Substitutions in a minibinder against a bacterial corrinoid adenosyltransferase

The binder covered a mostly helical surface of a bacterial corrinoid adenosyltransferase, where a nonpolar patch adjoins a loop and a cluster of arginines.

Target sequence: MNKSQTCLSGKKLSKSEEIFEALGDLDELNACLGLARSFASKNLSQSILRQQDNLIEIGGFLSGMKKGNFLKEKTFDLEKEIKNLTQEKVKGFSRPGVNQVSAALHLARAVCRRLERRLVRLKKKPLKPLIVFFNSFSLYLFWLAKKEEKI

Starting binder, 70 residues: NIDPDEVDDLLVELAMNGGMDDPELAVIIGQLADFLSRIDDDDDDEMKPEDEKEFKELVKKLEDWMKKNQ

Backbone model:
Amino acid sequence: MNKSQTCLSGKKLSKSEEIFEALGDLDELNACLGLARSFASKNLSQSILRQQDNLIEIGGFLSGMKKGNFLKEKTFDLEKEIKNLTQEKVKGFSRPGVNQVSAALHLARAVCRRLERRLVRLKKKPLKPLIVFFNSFSLYLFWLAKKEEKI
Amino acid sequence: NIDPDEVDDLLVELAMNGGMDDPELAVIIGQLADFLSRIDDDDDDEMKPEDEKEFKELVKKLEDWMKKNQ
């Protein structure tokens, strides 16, 4: 049995416990996206739904049920989406949380960044493509929120 | 001294328990969530004085909302 432990204030976590915590963060991120969808337009809802499907696949990777070879393609798709979003010249001052969609997207971004930090702390090379994905996903959520704050 | 990670957890809890139905709270959640993401972009372990002031102001908005809606 080779569970390594993470030392926290008064408690130690094995690496398998840290993976479960990452899965918990992932579930939370997916829930925040679901909340954003409940307020979103049809087109935005479909875009978010596709990302929720990606997060389910990522859950399978994190739990050891599938390989991570899909991550490079999903990251490339995401980078393409970000490029399209940044080309839609956003003007004027942006107000985070001006509407419920924006608020939910900023909250999802905060959770996404927390998940990314946890994955980085695990220091496992097989997680590197996933860390790259979530770094891009955080940026995607930012630009989605910016777009929604202009309407 | 409030830990930003503890605020993150509170925001998720509020949002998932109907908090987004209140437009005023939604703004506060969005502003705090954006703030937390912005300070995470900095590599410093210590929060800058202007960021500490902003954080306190945003947390006070949340506390005032909670007090008004108890």

None of these binders was made or assayed, and all structures and binding effects were computed. Each mutant carried one substitution and was compared with the template, the best design up to that point.

1. D43E lengthened an acidic binder loop residue that had no steady contact with the target. Predicted affinity stood about level with the template's. Glu43 found no lasting partner either, which probably explained the indifference. The template was kept.

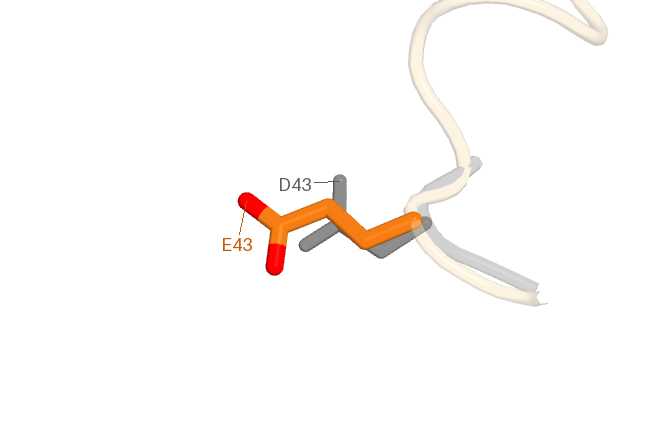
D43E, with no target residue near enough to draw; in close-ups the old side chain is gray, the new one orange and target residues blue. Each close-up shows one of several predicted models, with close polar atoms joined by dashes; only those that persist from model to model count as bonds in the text.

2. D41S replaced a binder loop aspartate that formed a salt bridge with target Arg113. The substitution was expected to weaken binding. Ser41 only grazed target Arg117, and the neighboring binder Asp40 also lost its bridge to Arg113. Removing negative charge beside these arginines was the likely cost, and Asp41 stayed.

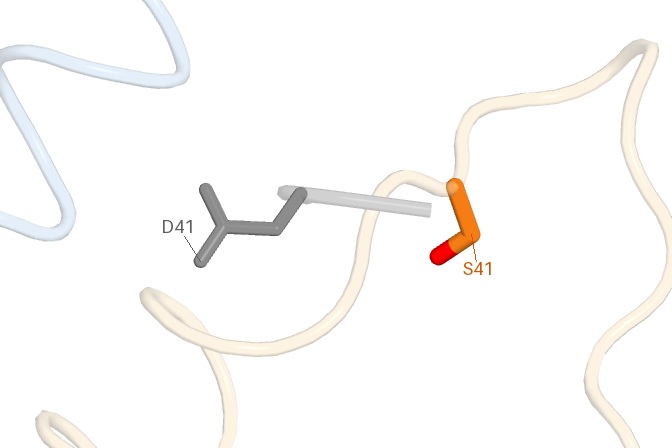
D41S, with the old binder laid onto the new pose and no target residue near enough to draw.

3. R38E reversed the charge of a residue in the binder's second helix that had no steady target contact. In the modelled complex, the mutant bound more favorably than the template. Glu38 and binder Asp34 both gained salt bridges to target Arg109, and binder Ser37 gained a hydrogen bond to the backbone of target Ala110. Matching the target's positive charge apparently outweighed the lost contacts of binder Ile29 with target Leu107 and binder Asp40 with target Arg113. This mutant became the template.

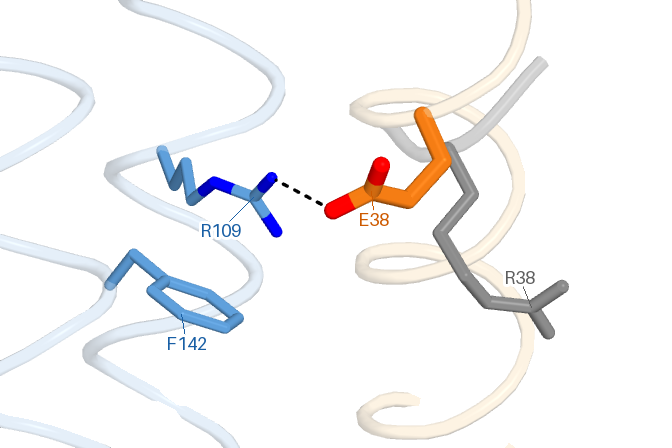
R38E with target Arg109 and Phe142.

4. D21S removed the charge from a binder loop residue with no lasting target contact. It was predicted to be roughly neutral for binding. Ser21 was similarly unengaged, so the charge seemed to matter little here. Asp21 was retained.

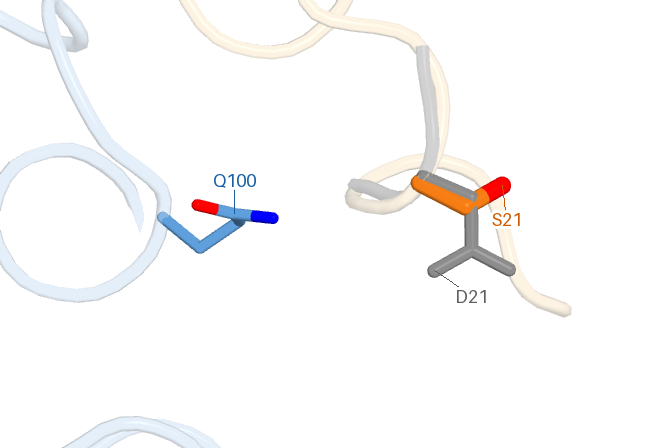
D21S with target Gln100.

5. A33S added a hydroxyl to an alanine in the binder's second helix that rested against target His106 and Leu107. Predicted affinity fell far below the template's. The mutant could not be placed reliably on the target, leaving its contacts unknown. A snug, nonpolar site may have been unable to accommodate even a small polar group. Ala33 stayed.

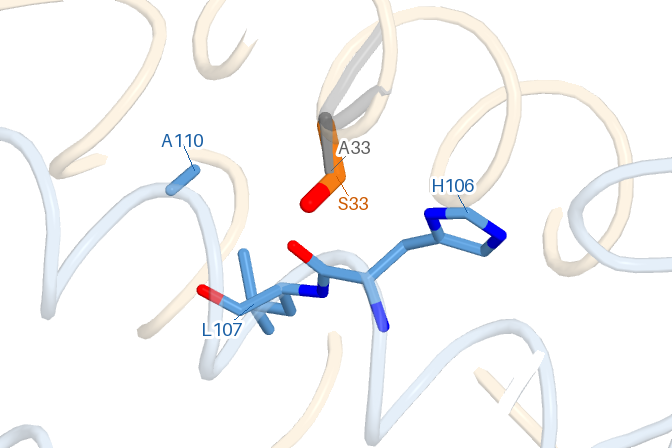
A33S laid onto the earlier design's pose, with target His106, Leu107 and Ala110.

6. G30N put a side chain on a glycine in the binder's second helix that lightly brushed target Pro96, Gly97, Ala103 and His106. It was expected to weaken binding greatly. No trustworthy pose emerged, but the close approach of the helix in the template suggested too little room for asparagine. The substitution was dropped.

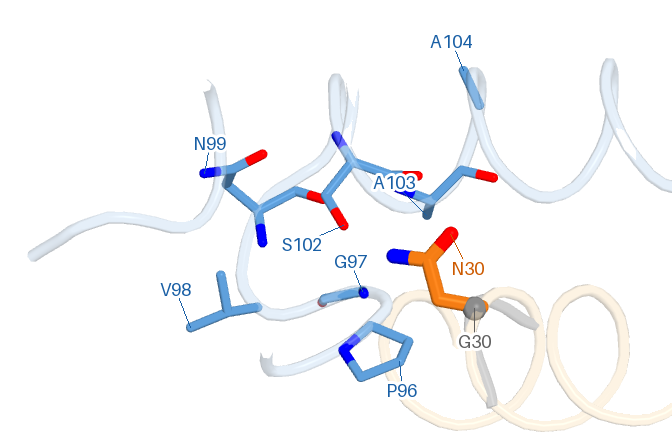
G30N laid onto the earlier design's pose, with target residues including Pro96, Gly97, Val98 and Ala103.

7. A33M placed a long nonpolar side chain where binder Ala33 met target His106 and Leu107. In simulations, the mutant bound far less favorably than the template. Its placement was again uncertain. Together with the serine result, this suggested that the site needed a residue both small and nonpolar, and Ala33 was kept.

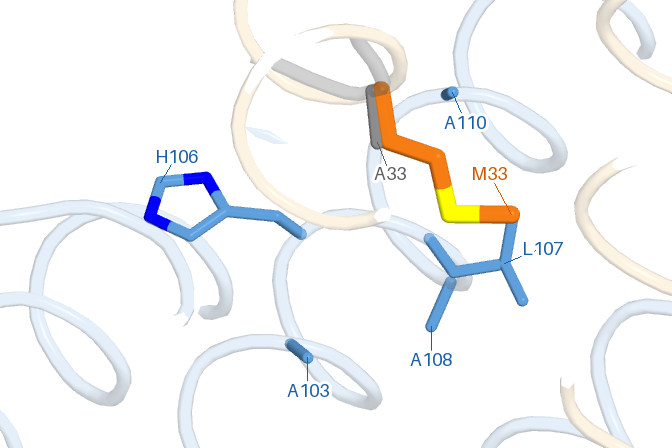
A33M laid onto the earlier design's pose, with target residues including Ala103, His106, Leu107 and Ala110.

8. S37N enlarged a serine in the binder's second helix that lay against target Arg109 and hydrogen-bonded to the backbone of target Ala110, while its own backbone bonded to target Arg113. The change was predicted to be detrimental. Asn37 bonded to the backbone of target His106 and Ala110 and packed against Arg109 and Ala110, but binder Asp34 and Glu38 lost their salt bridges to Arg109. The larger amide probably disturbed that charge pairing. Ser37 remained.

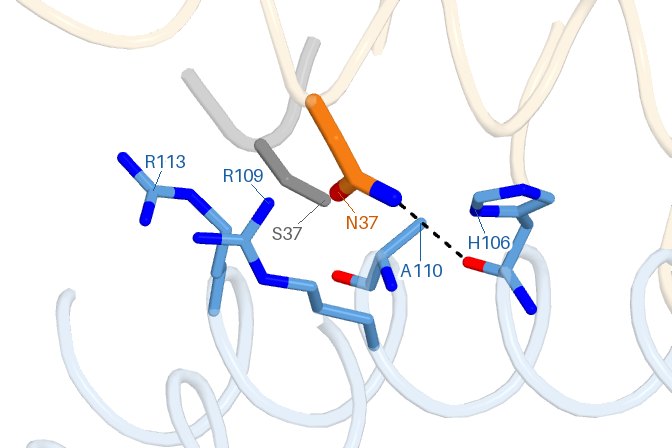
S37N with target His106, Arg109, Ala110 and Arg113.

9. M20L changed a binder loop methionine nestled among target Leu35, Phe39, Gln100, Ala103 and Ala104. Computed affinity rose above the template's. Leu20 kept the same neighbors, and both its backbone and binder Asp21 formed hydrogen bonds to target Gln100. The branched, less flexible leucine may have seated the loop better in this largely nonpolar pocket. The mutant became the template.

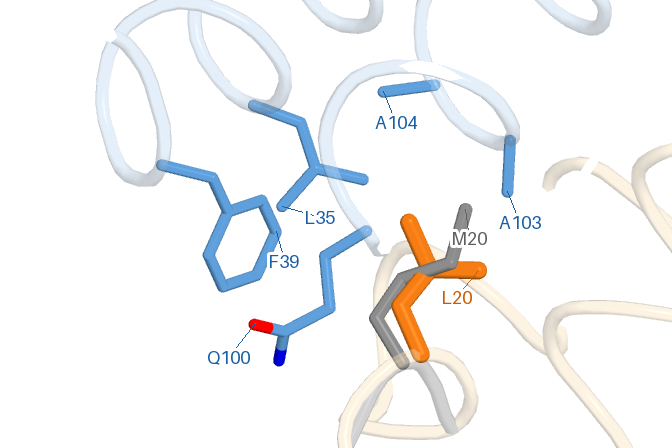
M20L with target Leu35, Phe39, Gln100, Ala103 and Ala104.

10. L11M altered a leucine in the binder's first helix that touched target Leu107. It was expected to leave binding about as it was. Met11 preserved that contact, so either nonpolar side chain seemed adequate. Elsewhere, the salt bridge to target Arg117 passed from binder Asp5 to Asp41, and binder Ala33 lost contact with Leu107. Leu11 was kept.

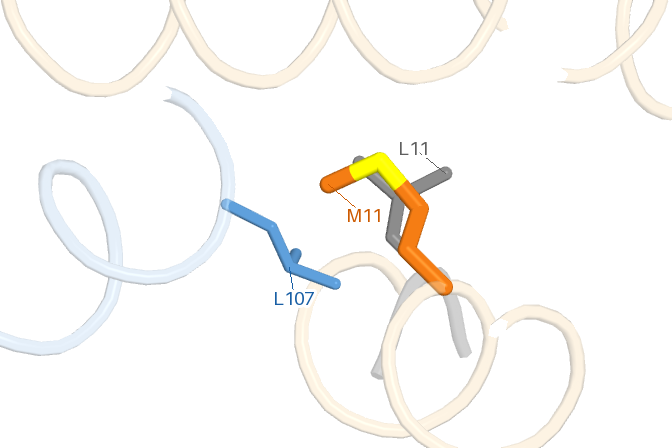
L11M with target Leu107.

11. V27A trimmed a valine in the binder's second helix whose backbone hydrogen-bonded to that of target Gly97. The modelled mutant bound about as favorably as the template. The bond survived, presumably because it did not depend on the side chain, and binder Asp41 gained a salt bridge to target Arg117. The template was unchanged.

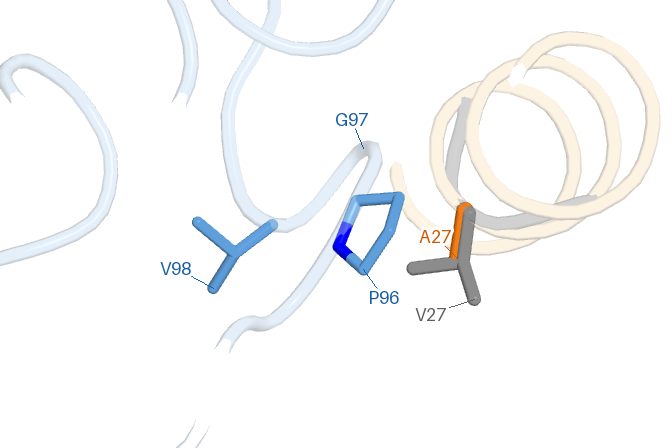
V27A with target Pro96, Gly97 and Val98.

12. D43W put a large aromatic group in place of binder Asp43, which in the current template formed a salt bridge with target Arg121. The predicted effect was roughly neutral. Trp43 gave up the bridge and lay against target Arg117, while binder Asp41 lost its packing there. As with glutamate, the result suggested a permissive position at the rim. Asp43 stayed.

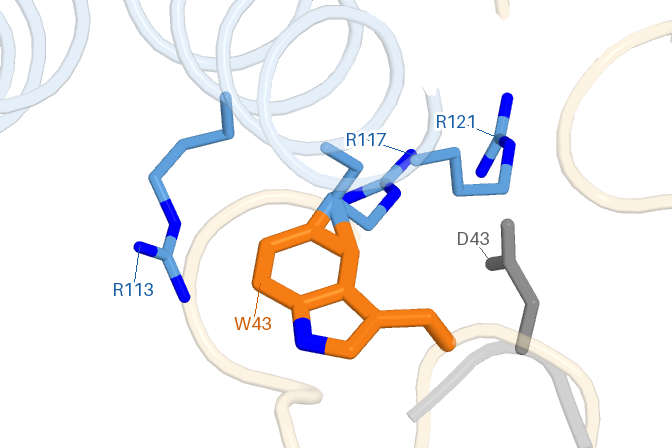
D43W with target Arg113, Arg117 and Arg121.

13. D8L replaced an aspartate in the binder's first helix that was salt-bridged to target Arg114. Predicted affinity stood above the template's. Leu8 packed against target Ala110, Val111 and Arg114, binder Asp5 gained a backbone hydrogen bond to Arg114, and binder Ile29 regained target Leu107. Covering this nonpolar surface was probably worth more than the lost bridge, particularly as binder Asp9 still paired with Arg114. The mutant became the template.

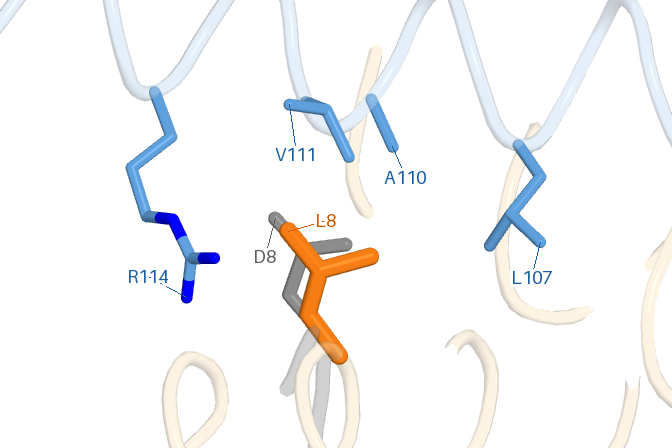
D8L with target Leu107, Ala110, Val111 and Arg114.

14. M16S shortened a methionine in the binder's first helix that covered target Ala31, Cys32 and Leu35. Binding was expected to remain about the same. Ser16 made only glancing contact with Leu35, and the contacts did not explain why the lost packing cost so little. Met16 was retained.

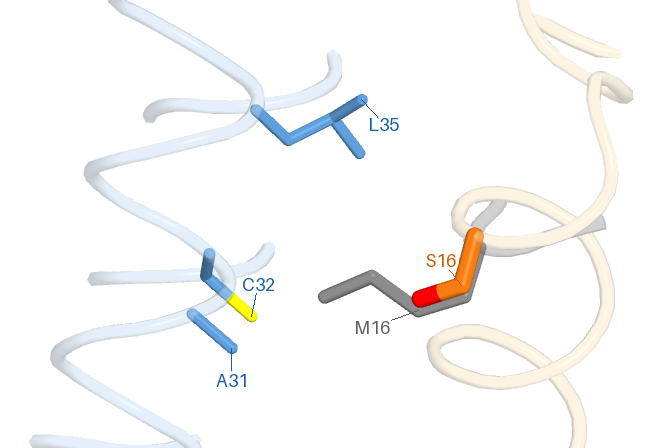
M16S with target Ala31, Cys32 and Leu35.

15. G30A added a methyl group where binder Gly30 skimmed target Pro96, Gly97, Ala103 and His106. In simulations, the mutant bound about as well as the template. Ala30 packed against target Val98, Ala103 and His106, but binder Leu20, Val27 and Asp34 lost their respective packing on target Gln100, backbone bond to Gly97 and packing on Pro96. The gap apparently admitted a methyl with some adjustment, though not the larger asparagine. Gly30 stayed.

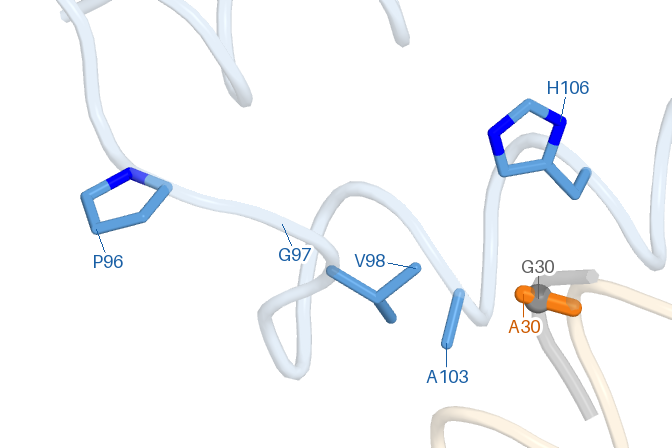
G30A with target Pro96, Gly97, Val98, Ala103 and His106.

16. Q31E made an acid of a glutamine in the binder's second helix that only just reached target Pro96. It was predicted to be about neutral for binding. Glu31 formed a salt bridge with target Arg95, but such a peripheral pair may have gained little over contact with water. It was not carried forward.

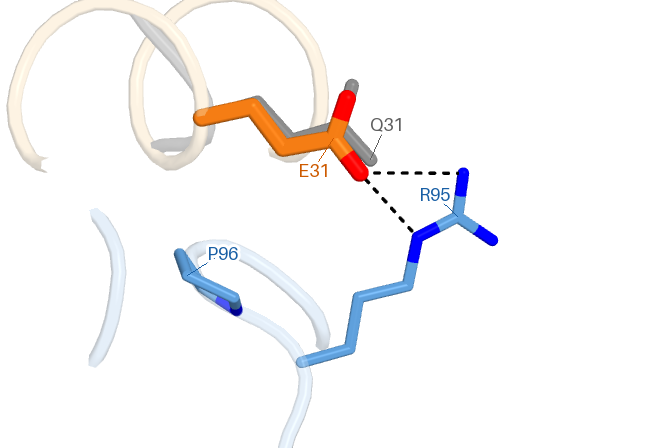
Q31E with target Arg95 and Pro96.

17. V12N introduced a polar amide where binder Val12, in the first helix, met target Glu28, Cys32 and Leu107. Computed affinity stood about level with the template's. Asn12 kept only the contact with Glu28, and it was unclear why losing the others had so little effect. Val12 was kept.

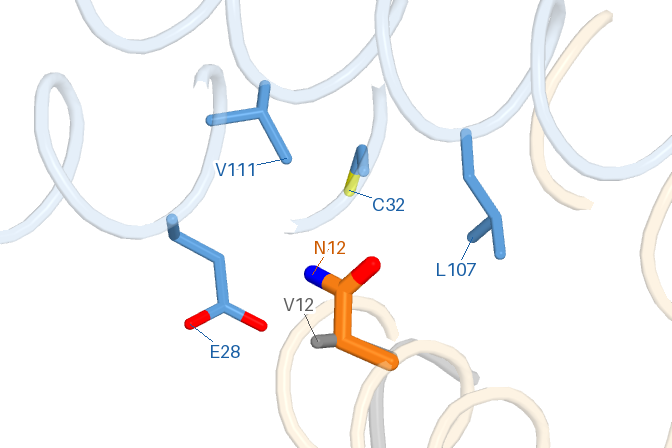
V12N with target Glu28, Cys32, Leu107 and Val111.

The best design combined R38E, M20L and D8L. It was predicted to bind far better than the starting binder, and its interface was modelled with confidence.

Final binder: NIDPDEVLDLLVELAMNGGLDDPELAVIIGQLADFLSEIDDDDDDEMKPEDEKEFKELVKKLEDWMKKNQ

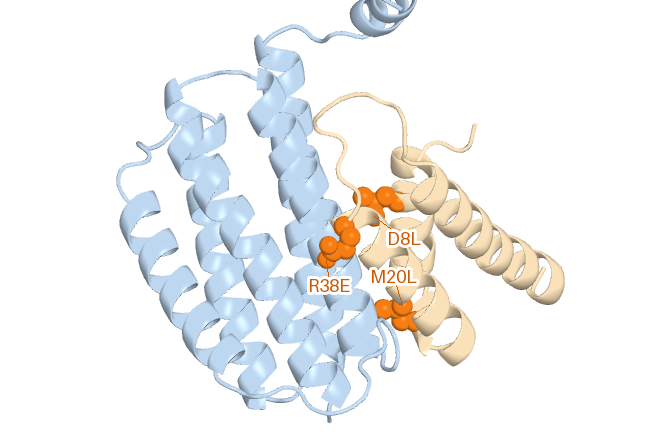
The whole final complex, with the target pale blue, the binder pale orange and the side chains that differ from the start as orange spheres.

The predictions favored a close approach of the binder's second helix to target Ala103, His106 and Leu107, with alanine at binder position 33 and glycine or alanine at 30. On either side they favored leucines, at binder position 20 in the pocket around target Leu35, Phe39 and Ala104, and at position 8 over target Ala110 and Val111. Toward the arginines they favored acids, with binder Glu38 joining Asp34 on target Arg109, a compact serine beside them at 37, and binder Asp41 near target Arg113 and Arg117.

Binder positions 11, 12, 16, 21, 27, 31 and 43 tolerated the substitutions tried without a predicted gain, so an added contact was not enough in itself. The changes to avoid, according to the predictions, were added bulk or polarity at binder position 33, a side chain as large as asparagine at 30 or 37, a positive charge at 38 and loss of the acid at 41.